The target is a DUF3024 domain-containing protein from Flexivirga. The site considered here spans several strands and the helical and loop segments around them, and the binder is a nanobody.

Target sequence: MVWRRKIPETDVARLQRWCDSKVPPGARHEVRIEYHIRGAFVTLCESRPHWSGDGGWTHRKFFQLRYYEDERQWGLYYYKPYTDRWGRYARGGVHSGSMVQMLEEVDFNSGRIFSDRF

Starting nanobody: QLQLVETGGGLVKPGGSLRLSCVVSGFPVRYAIMAWVRQAPGKELEWVSSIGGLFGSTDYEDSVKGRFTISTDNAKNTLYLQMSSLKPEDTAVYYCARARGFDGYDIGALDHWGQGTQVTVSS

Predicted starting complex, target first:
């Protein structure tokens, strides 16, 4: 049985293309951007081989997208590793929008909010 | 072949500044976790700072926070350490290194090293 997704399939395709654009094929044995969908929540991870070299992978959360079905809009959340919590992104008045707009905010990385580990 | 070459070390008075460079060949720094590690005379290796991940996350040893800034220039494939407000205890050989996985702060996880550059802070 395949889980019914609550998010637009065209946005999933956009996200996949964005993830692929960050890591050329030749580097994907060393680093990847992966995503996991649970209902309207899409969690993005950076993944790297385990430091031991045992063939395993380590995953670090770094942002999450949440779909507001009634508004047909996405919200963006940054990860707080010390508390294992999500903070709502709202920098520069950008608090929701299209998938493309949210990914542009991640690429811009205002105030380094997606880079700094609090 | 992966190579890491540090430059920019030298003699500086307390309160002075230096910028260390690490030119990397054989691997794009933008995909790596990179670190600076130092060894003072008679001391063990000490992790100083790391930068990496696809979004350039940074981390610093407590004694250098606010004084040192790690950065990269992906077009030049170069890692930097901007050091300011230097103190005599910053005197060391400084190495750049590449980490396996995410643990740039763990010296045991660093798999490739440069040859080091000497920084000396004295009156």
């Amino acid at each position: 049985m395949v889980w019914r997704r609550k998010i637009p399939e065209t946005d999933v395709a956009r996200l996949q293309r964005w993830c692929d654009s960050k890591v050329p094929p030749g580097a994907r044995h060393e680093v990847r951007i992966e995503y996991h969908i649970r209902g309207a929540f899409v969690t993005l991870c950076e993944s790297r081989p385990h430091w031991s070299g045992d063939g395993g992978w380590t995953h670090r959360k770094f942002f999450q997208l949440r779909y507001y079905e009634d508004e047909r809009q996405w919200g963006l959340y940054y990860y707080k590793p010390y508390t294992d919590r999500w903070g709502r992104y709202a920098r520069g008045g950008v608090h929701s929008g299209s998938m493309v707009q949210m990914l542009e905010e991640v690429d811009f990385n205002s105030g380094r909010i997606f880079s700094d580990r609090f | 072949q992966l190579q890491l070459v540090e430059t920019g070390g030298g003699l500086v008075k307390p309160g002075g500044s230096l910028r260390l460079s690490c030119v990397v060949s054989g691997f794009p720094v933008r995909y790596a976790i990179m670190a600076w590690v130092r060894q003072a005379p008679g001391k063990e290796l000490e992790w100083v700072s790391s930068i990496g991940g696809l979004f350039g996350s940074t981390d610093y040893e407590d004694s250098v926070k606010g004084r040192f800034t790690i950065s990269t220039d992906n077009a030049k494939n170069t890692l930097y350490l901007q050091m300011s407000s230097l103190k005599p205890e910053d005197t060391a050989v400084y190495y750049c290194a590449r980490a396996r996985g995410f643990d740039g702060y763990d010296i045991g996880a660093l798999d490739h090293w440069g040859q080091g550059t000497q920084v000396t802070v004295s009156s």

All structures and binding outcomes here come from computation, not measurement. Numbering runs sequentially along each chain rather than by an antibody scheme, and each variant is compared with its parent, the best design up to that point.

The first variant combines A to E at position 32, L to V at position 54 and F to Q at position 102. In the parent, A32 in CDR1 grazes target R48, L54 in CDR2 rests against target V23, V31, I33 and E46, and F102 in CDR3 covers target E46, S47, R48, T58 and R60. Predicted binding is greatly reduced. No reliable pose emerges, and although two hydrophobic contacts may suffer, the three effects cannot be separated.

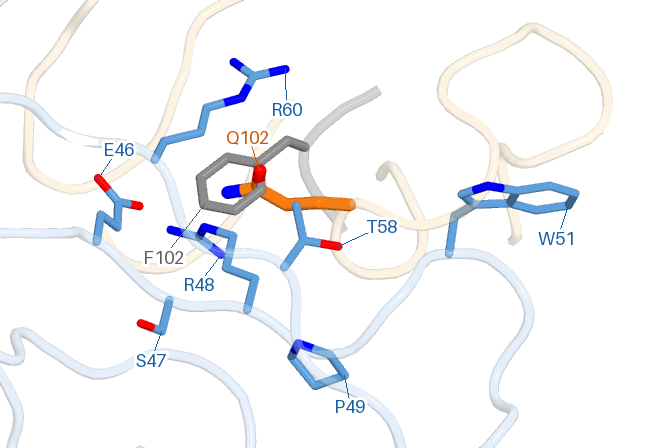
F to Q at position 102, overlaid on the parent's pose, with the old side chain gray, the new one orange and target residues including E46, R48 and R60 blue. The close-ups each come from a single predicted structure, whose polar contacts are dashed; the description keeps to bonds found in a majority of the models.

Next comes L to Y at position 54 alone. Besides its nonpolar contacts, the leucine hydrogen bonds to target E46 through its backbone. The replacement is predicted to impair binding severely. The complex cannot be modelled with confidence, but a large ring with a polar tip probably fits poorly among the target's valines and isoleucine.

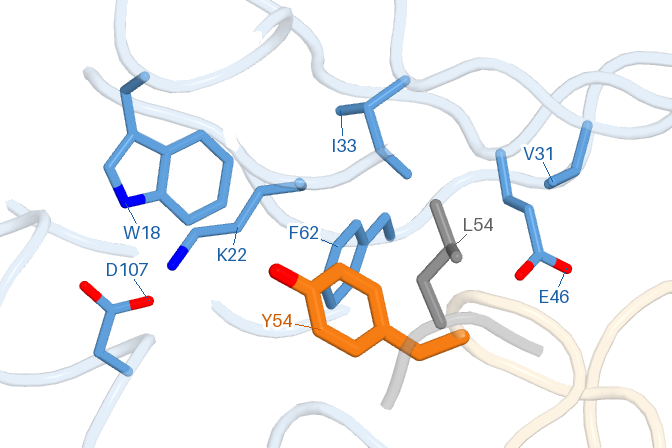
L to Y at position 54, with target W18, V31, I33 and E46.

F to Y at position 27 adds a hydroxyl to a CDR1 residue with no consistent target contact. Predicted binding is essentially unchanged, and the parent stays. The tyrosine does lean on target E30 and hydrogen bond to it, but such a bond may only repay the cost of displacing water.

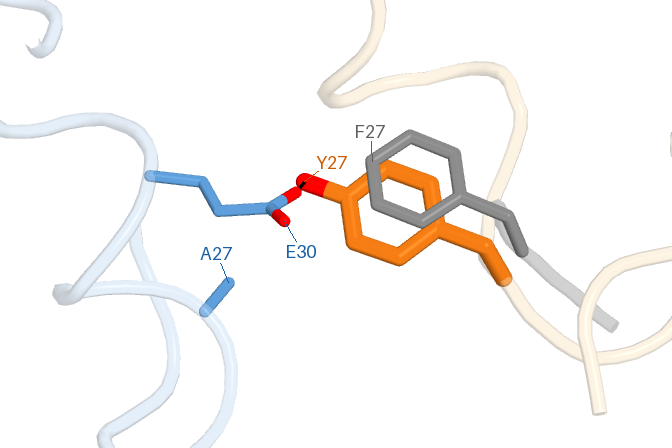
F to Y at position 27, with target A27 and E30.

Within CDR2, one variant makes G to L at position 53, L to N at position 54 and S to R at position 57. G53 brushes target E46 and R48, L54 occupies the nonpolar patch, and S57 hydrogen bonds to the backbone of target S115. Predicted binding is reduced. The pose is uncertain, though putting a polar amide on that patch is one plausible cost.

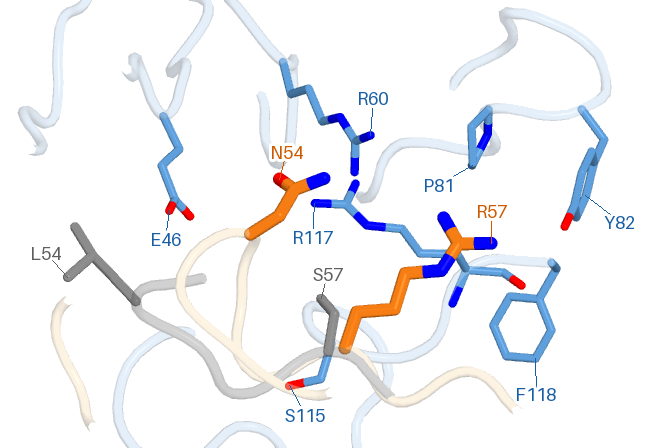
L to N at position 54 and S to R at position 57, overlaid on the parent's pose near target E46, S115 and R117.

A to E at position 32 now appears by itself, replacing the alanine at the edge of target R48. It is predicted to impair binding heavily. There is no dependable pose, but target E30 lies nearby, so repulsion between carboxylates is a reasonable guess. This replacement could have been enough to sink the first variant.

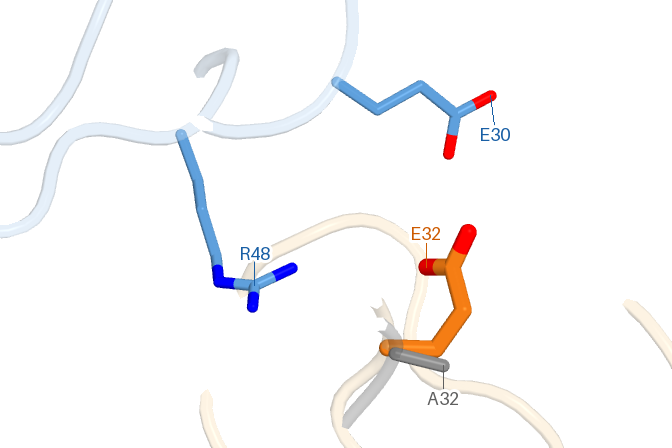
A to E at position 32, overlaid on the parent's pose near target E30 and R48.

R to L at position 100 changes a CDR3 arginine that lies against target W51. Predicted binding falls sharply, and the nanobody has no clear placement. Arginine can stack its flat, charged end on a tryptophan, and hydrophobicity alone is apparently no substitute.

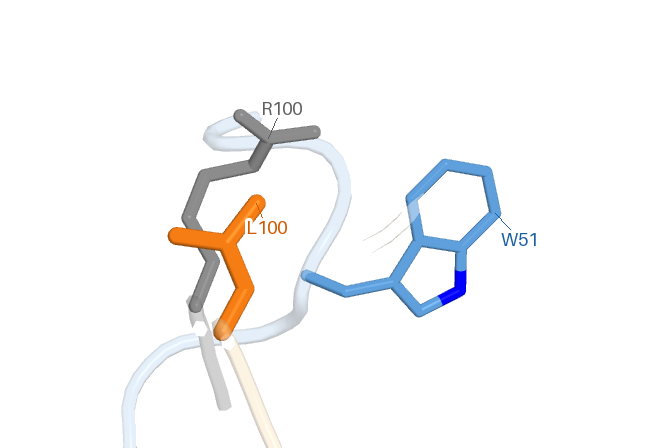
R to L at position 100, overlaid on the parent's pose beside target W51.

Another variant joins G to K at position 53, L to Y at position 54 and G to N at position 56. G53 and L54 sit by target E46, while the G56 backbone hydrogen bonds to target R112. Predicted binding is much reduced, with no trustworthy pose. The tyrosine is already damaging alone, so this says little about the glycines.

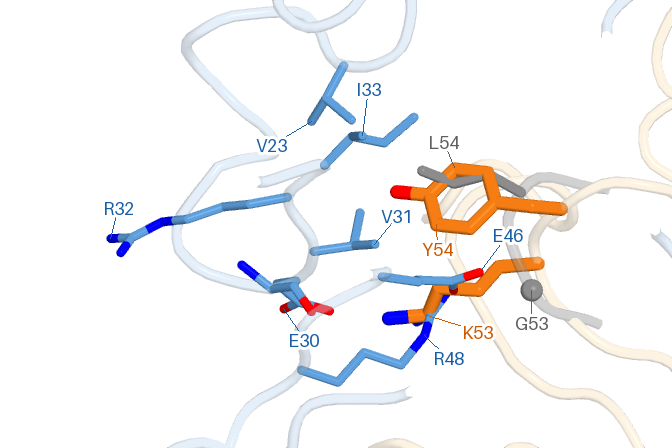
L to Y at position 54 and G to K at position 53, overlaid on the parent's pose near target V31, E46 and R48.

F to H at position 27, I to D at position 33 and G to N at position 53 come together next. F27 has no regular partner, whereas binder I33 rests on target R48 and G53 lies just beside it. The set is predicted to impair binding greatly, and the geometry is unresolved. Aspartate near arginine sounds attractive, but losing the isoleucine's packing or crowding position 53 may outweigh any charge pairing.

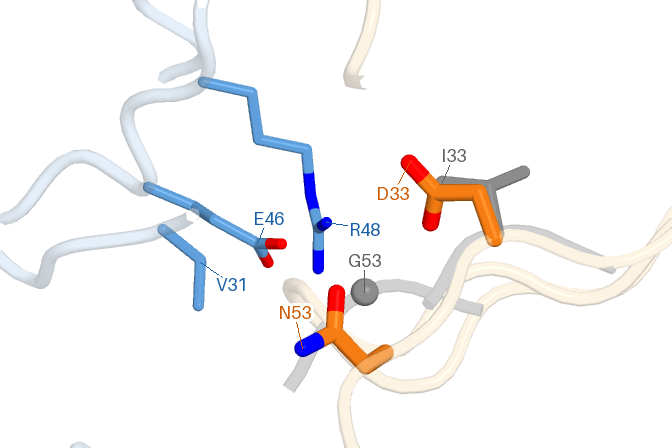
G to N at position 53 and I to D at position 33, overlaid on the parent's pose near target V31, E46 and R48.

The following variant carries P to N at position 28, F to H at position 102 and D to S at position 106. Of the old residues, only F102 steadily contacts the target, across its strands. Predicted binding is improved, and all three replacements pass into the new parent. H102 keeps much of the ring's packing and adds hydrogen bonds to target E46 and T58, while binder Y105 gains contact with target F118 and L54 stops packing against target E46. The new bonds may help, but N28 and S106, still without steady contacts, could contribute through loop shape or charge.

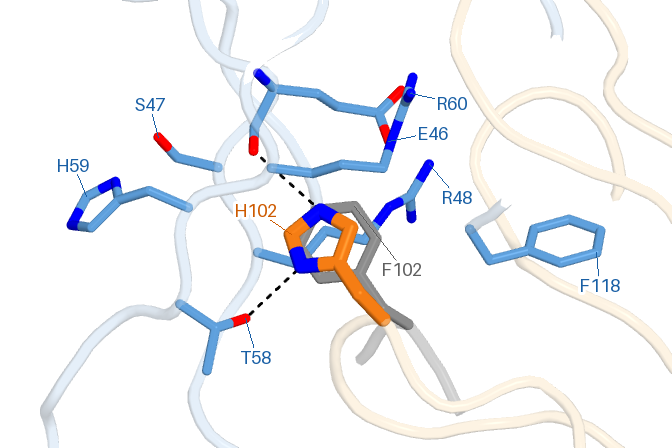
F to H at position 102, with target E46, R48, T58 and R60.

On this parent, R to Y at position 100 exchanges the arginine on target W51 for an aromatic residue. The result is a large reduction in predicted binding, without a credible pose. Since neither leucine nor tyrosine serves, arginine's charge, reach or hydrogen bonding probably matters.

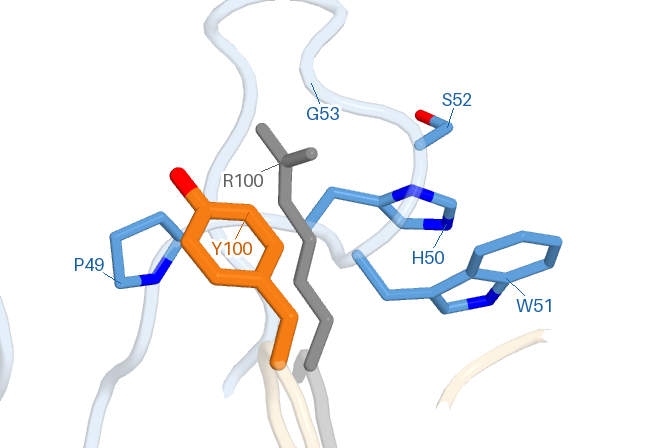
R to Y at position 100, with the target segment from P49 to G53.

Next are I to T at position 33, G to S at position 56 and H to F at position 102. Binder I33 now touches target R48 and F118, G56 bonds to target R112, and H102 bonds to target E46 and T58. Together the replacements are predicted to impair binding. With no reliable pose, the contacts cannot show which is responsible.

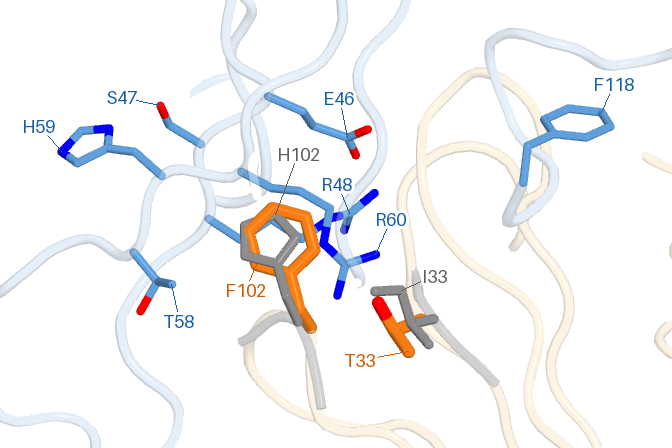
H to F at position 102 and I to T at position 33, with target E46, R48, T58 and F118.

Y to N at position 31 is combined with I to L at position 33 and Y to S at position 105. Y31 lies on target P24, A27 and V31, with a backbone hydrogen bond to target R48. Binder I33 and Y105 both meet target F118, and Y105 also hydrogen bonds to target R117. Predicted binding drops steeply. The new contacts are unknown, but small polar residues likely cannot cover what the two rings did.

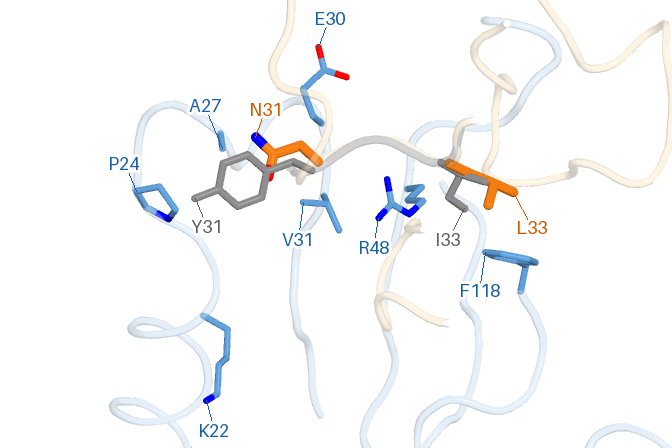
Y to N at position 31 and I to L at position 33, overlaid on the parent's pose near target P24, V31, R48 and F118.

Another combination is Y to R at position 31, R to N at position 100 and Y to F at position 105. The old residues contact the target around P24, W51 and R117, respectively. Predicted binding is strongly reduced, and no convincing complex forms in the model. Losing R100 might suffice, so the cost of the other replacements stays open.

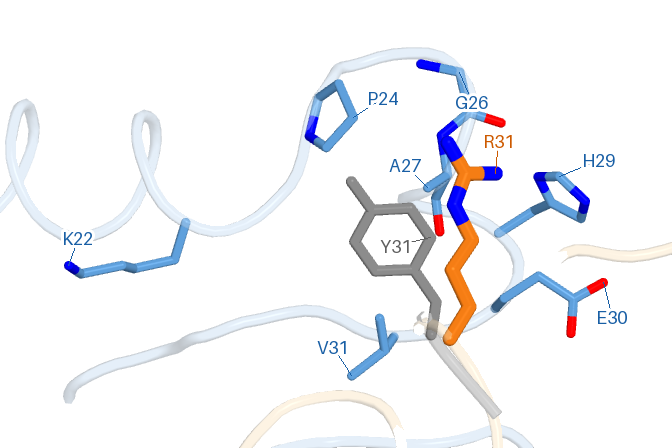
Y to R at position 31, overlaid on the parent's pose near target P24, A27, E30 and V31.

G to N at position 52 adds a side chain where CDR2 only skims target F118. This is predicted to improve binding, and the variant becomes the parent. N52 hydrogen bonds to target E46 and R48 and sits against F118. An amide both donates and accepts hydrogen bonds, which likely suits this pair of opposite charges. Nearby, binder F55 trades contact with target V106 for target I33, and the backbone bonds from L54 to target E46 and from F55 to target R112 are lost.

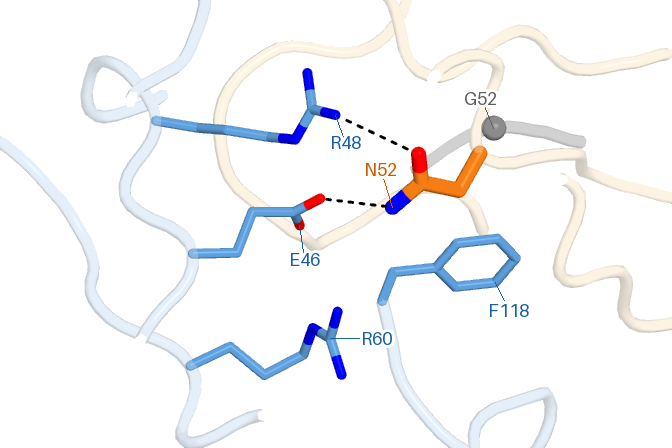
G to N at position 52, with target E46, R48, R60 and F118.

Then come I to V at position 33, F to Y at position 55 and R to N at position 100. Binder I33 contacts target R48 and F118, and F55 nestles among target I33, E46, F62 and S110. R100 here lies on target P49 and W51 and forms a salt bridge with target E30. Predicted binding is far weaker, with no settled pose. Removing the arginine is again the likeliest cause, though burying a hydroxyl at position 55 could add to it.

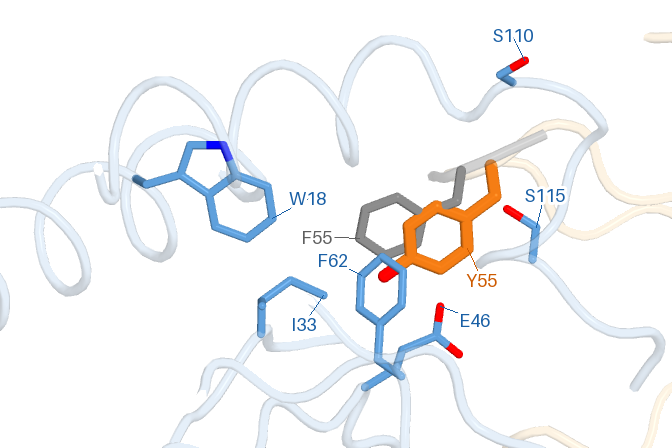
F to Y at position 55, with target W18, I33, F62 and S110.

A further variant makes A to L at position 32, H to F at position 102 and S to N at position 106. A32 scarcely reaches target R48, H102 hydrogen bonds to target E46 and T58, and S106 has no lasting contact. Predicted binding is improved, and all three are kept. L32 packs against target E30, F102 covers the strands without the histidine's hydrogen bonds, and N106 grazes target W51, whose backbone gains a hydrogen bond from binder R100. Leucine may add contact without the repulsion suspected for glutamate, but no single replacement can take the credit.

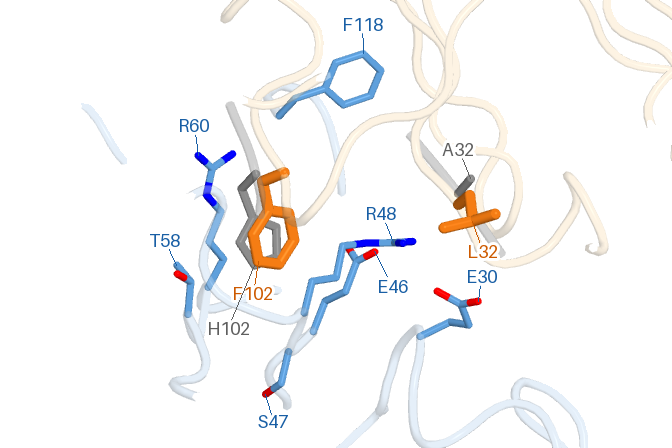
H to F at position 102 and A to L at position 32, with target E30, E46, R48 and R60.

That variant is the best overall, with a confidently modelled interface and predicted binding far better than the start's. It carries P to N at position 28, A to L at position 32, G to N at position 52 and D to N at position 106, while position 102 is back to phenylalanine.

Final nanobody: QLQLVETGGGLVKPGGSLRLSCVVSGFNVRYLIMAWVRQAPGKELEWVSSINGLFGSTDYEDSVKGRFTISTDNAKNTLYLQMSSLKPEDTAVYYCARARGFDGYNIGALDHWGQGTQVTVSS

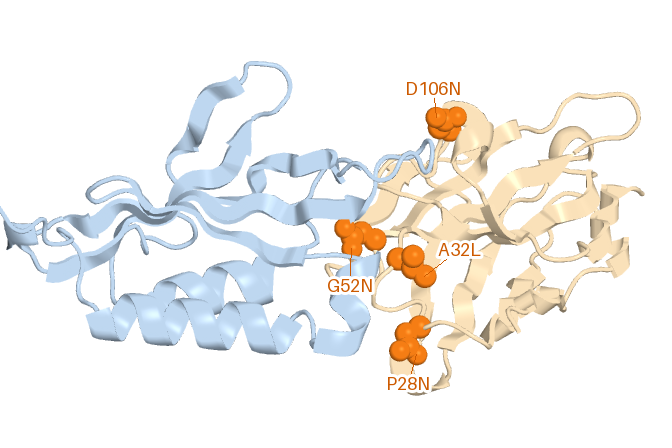
The whole final complex, with the target pale blue, the binder pale orange and side chains that differ from the start as orange spheres.

For this target, the predictions favor a binder that surrounds target E46 and R48 with an amide at position 52 and a ring at position 102, either phenylalanine or histidine. They also favor leucine at position 54 on the nonpolar patch, arginine at position 100 against target W51, and an uncharged aliphatic residue at position 32. Binder Y31, I33 and F55 supply further hydrophobic packing, although they are only varied in combinations. Salt bridges from binder D59, R98 and D103 to target R117, E30 and R60, respectively, complete the modelled interface but go untested.

The clearest things to avoid are glutamate at position 32, tyrosine at position 54 and loss of the arginine at position 100, each of which alone greatly reduces predicted binding. The glycines at positions 53 and 56 are safest left in place, though the evidence there comes only from combined replacements.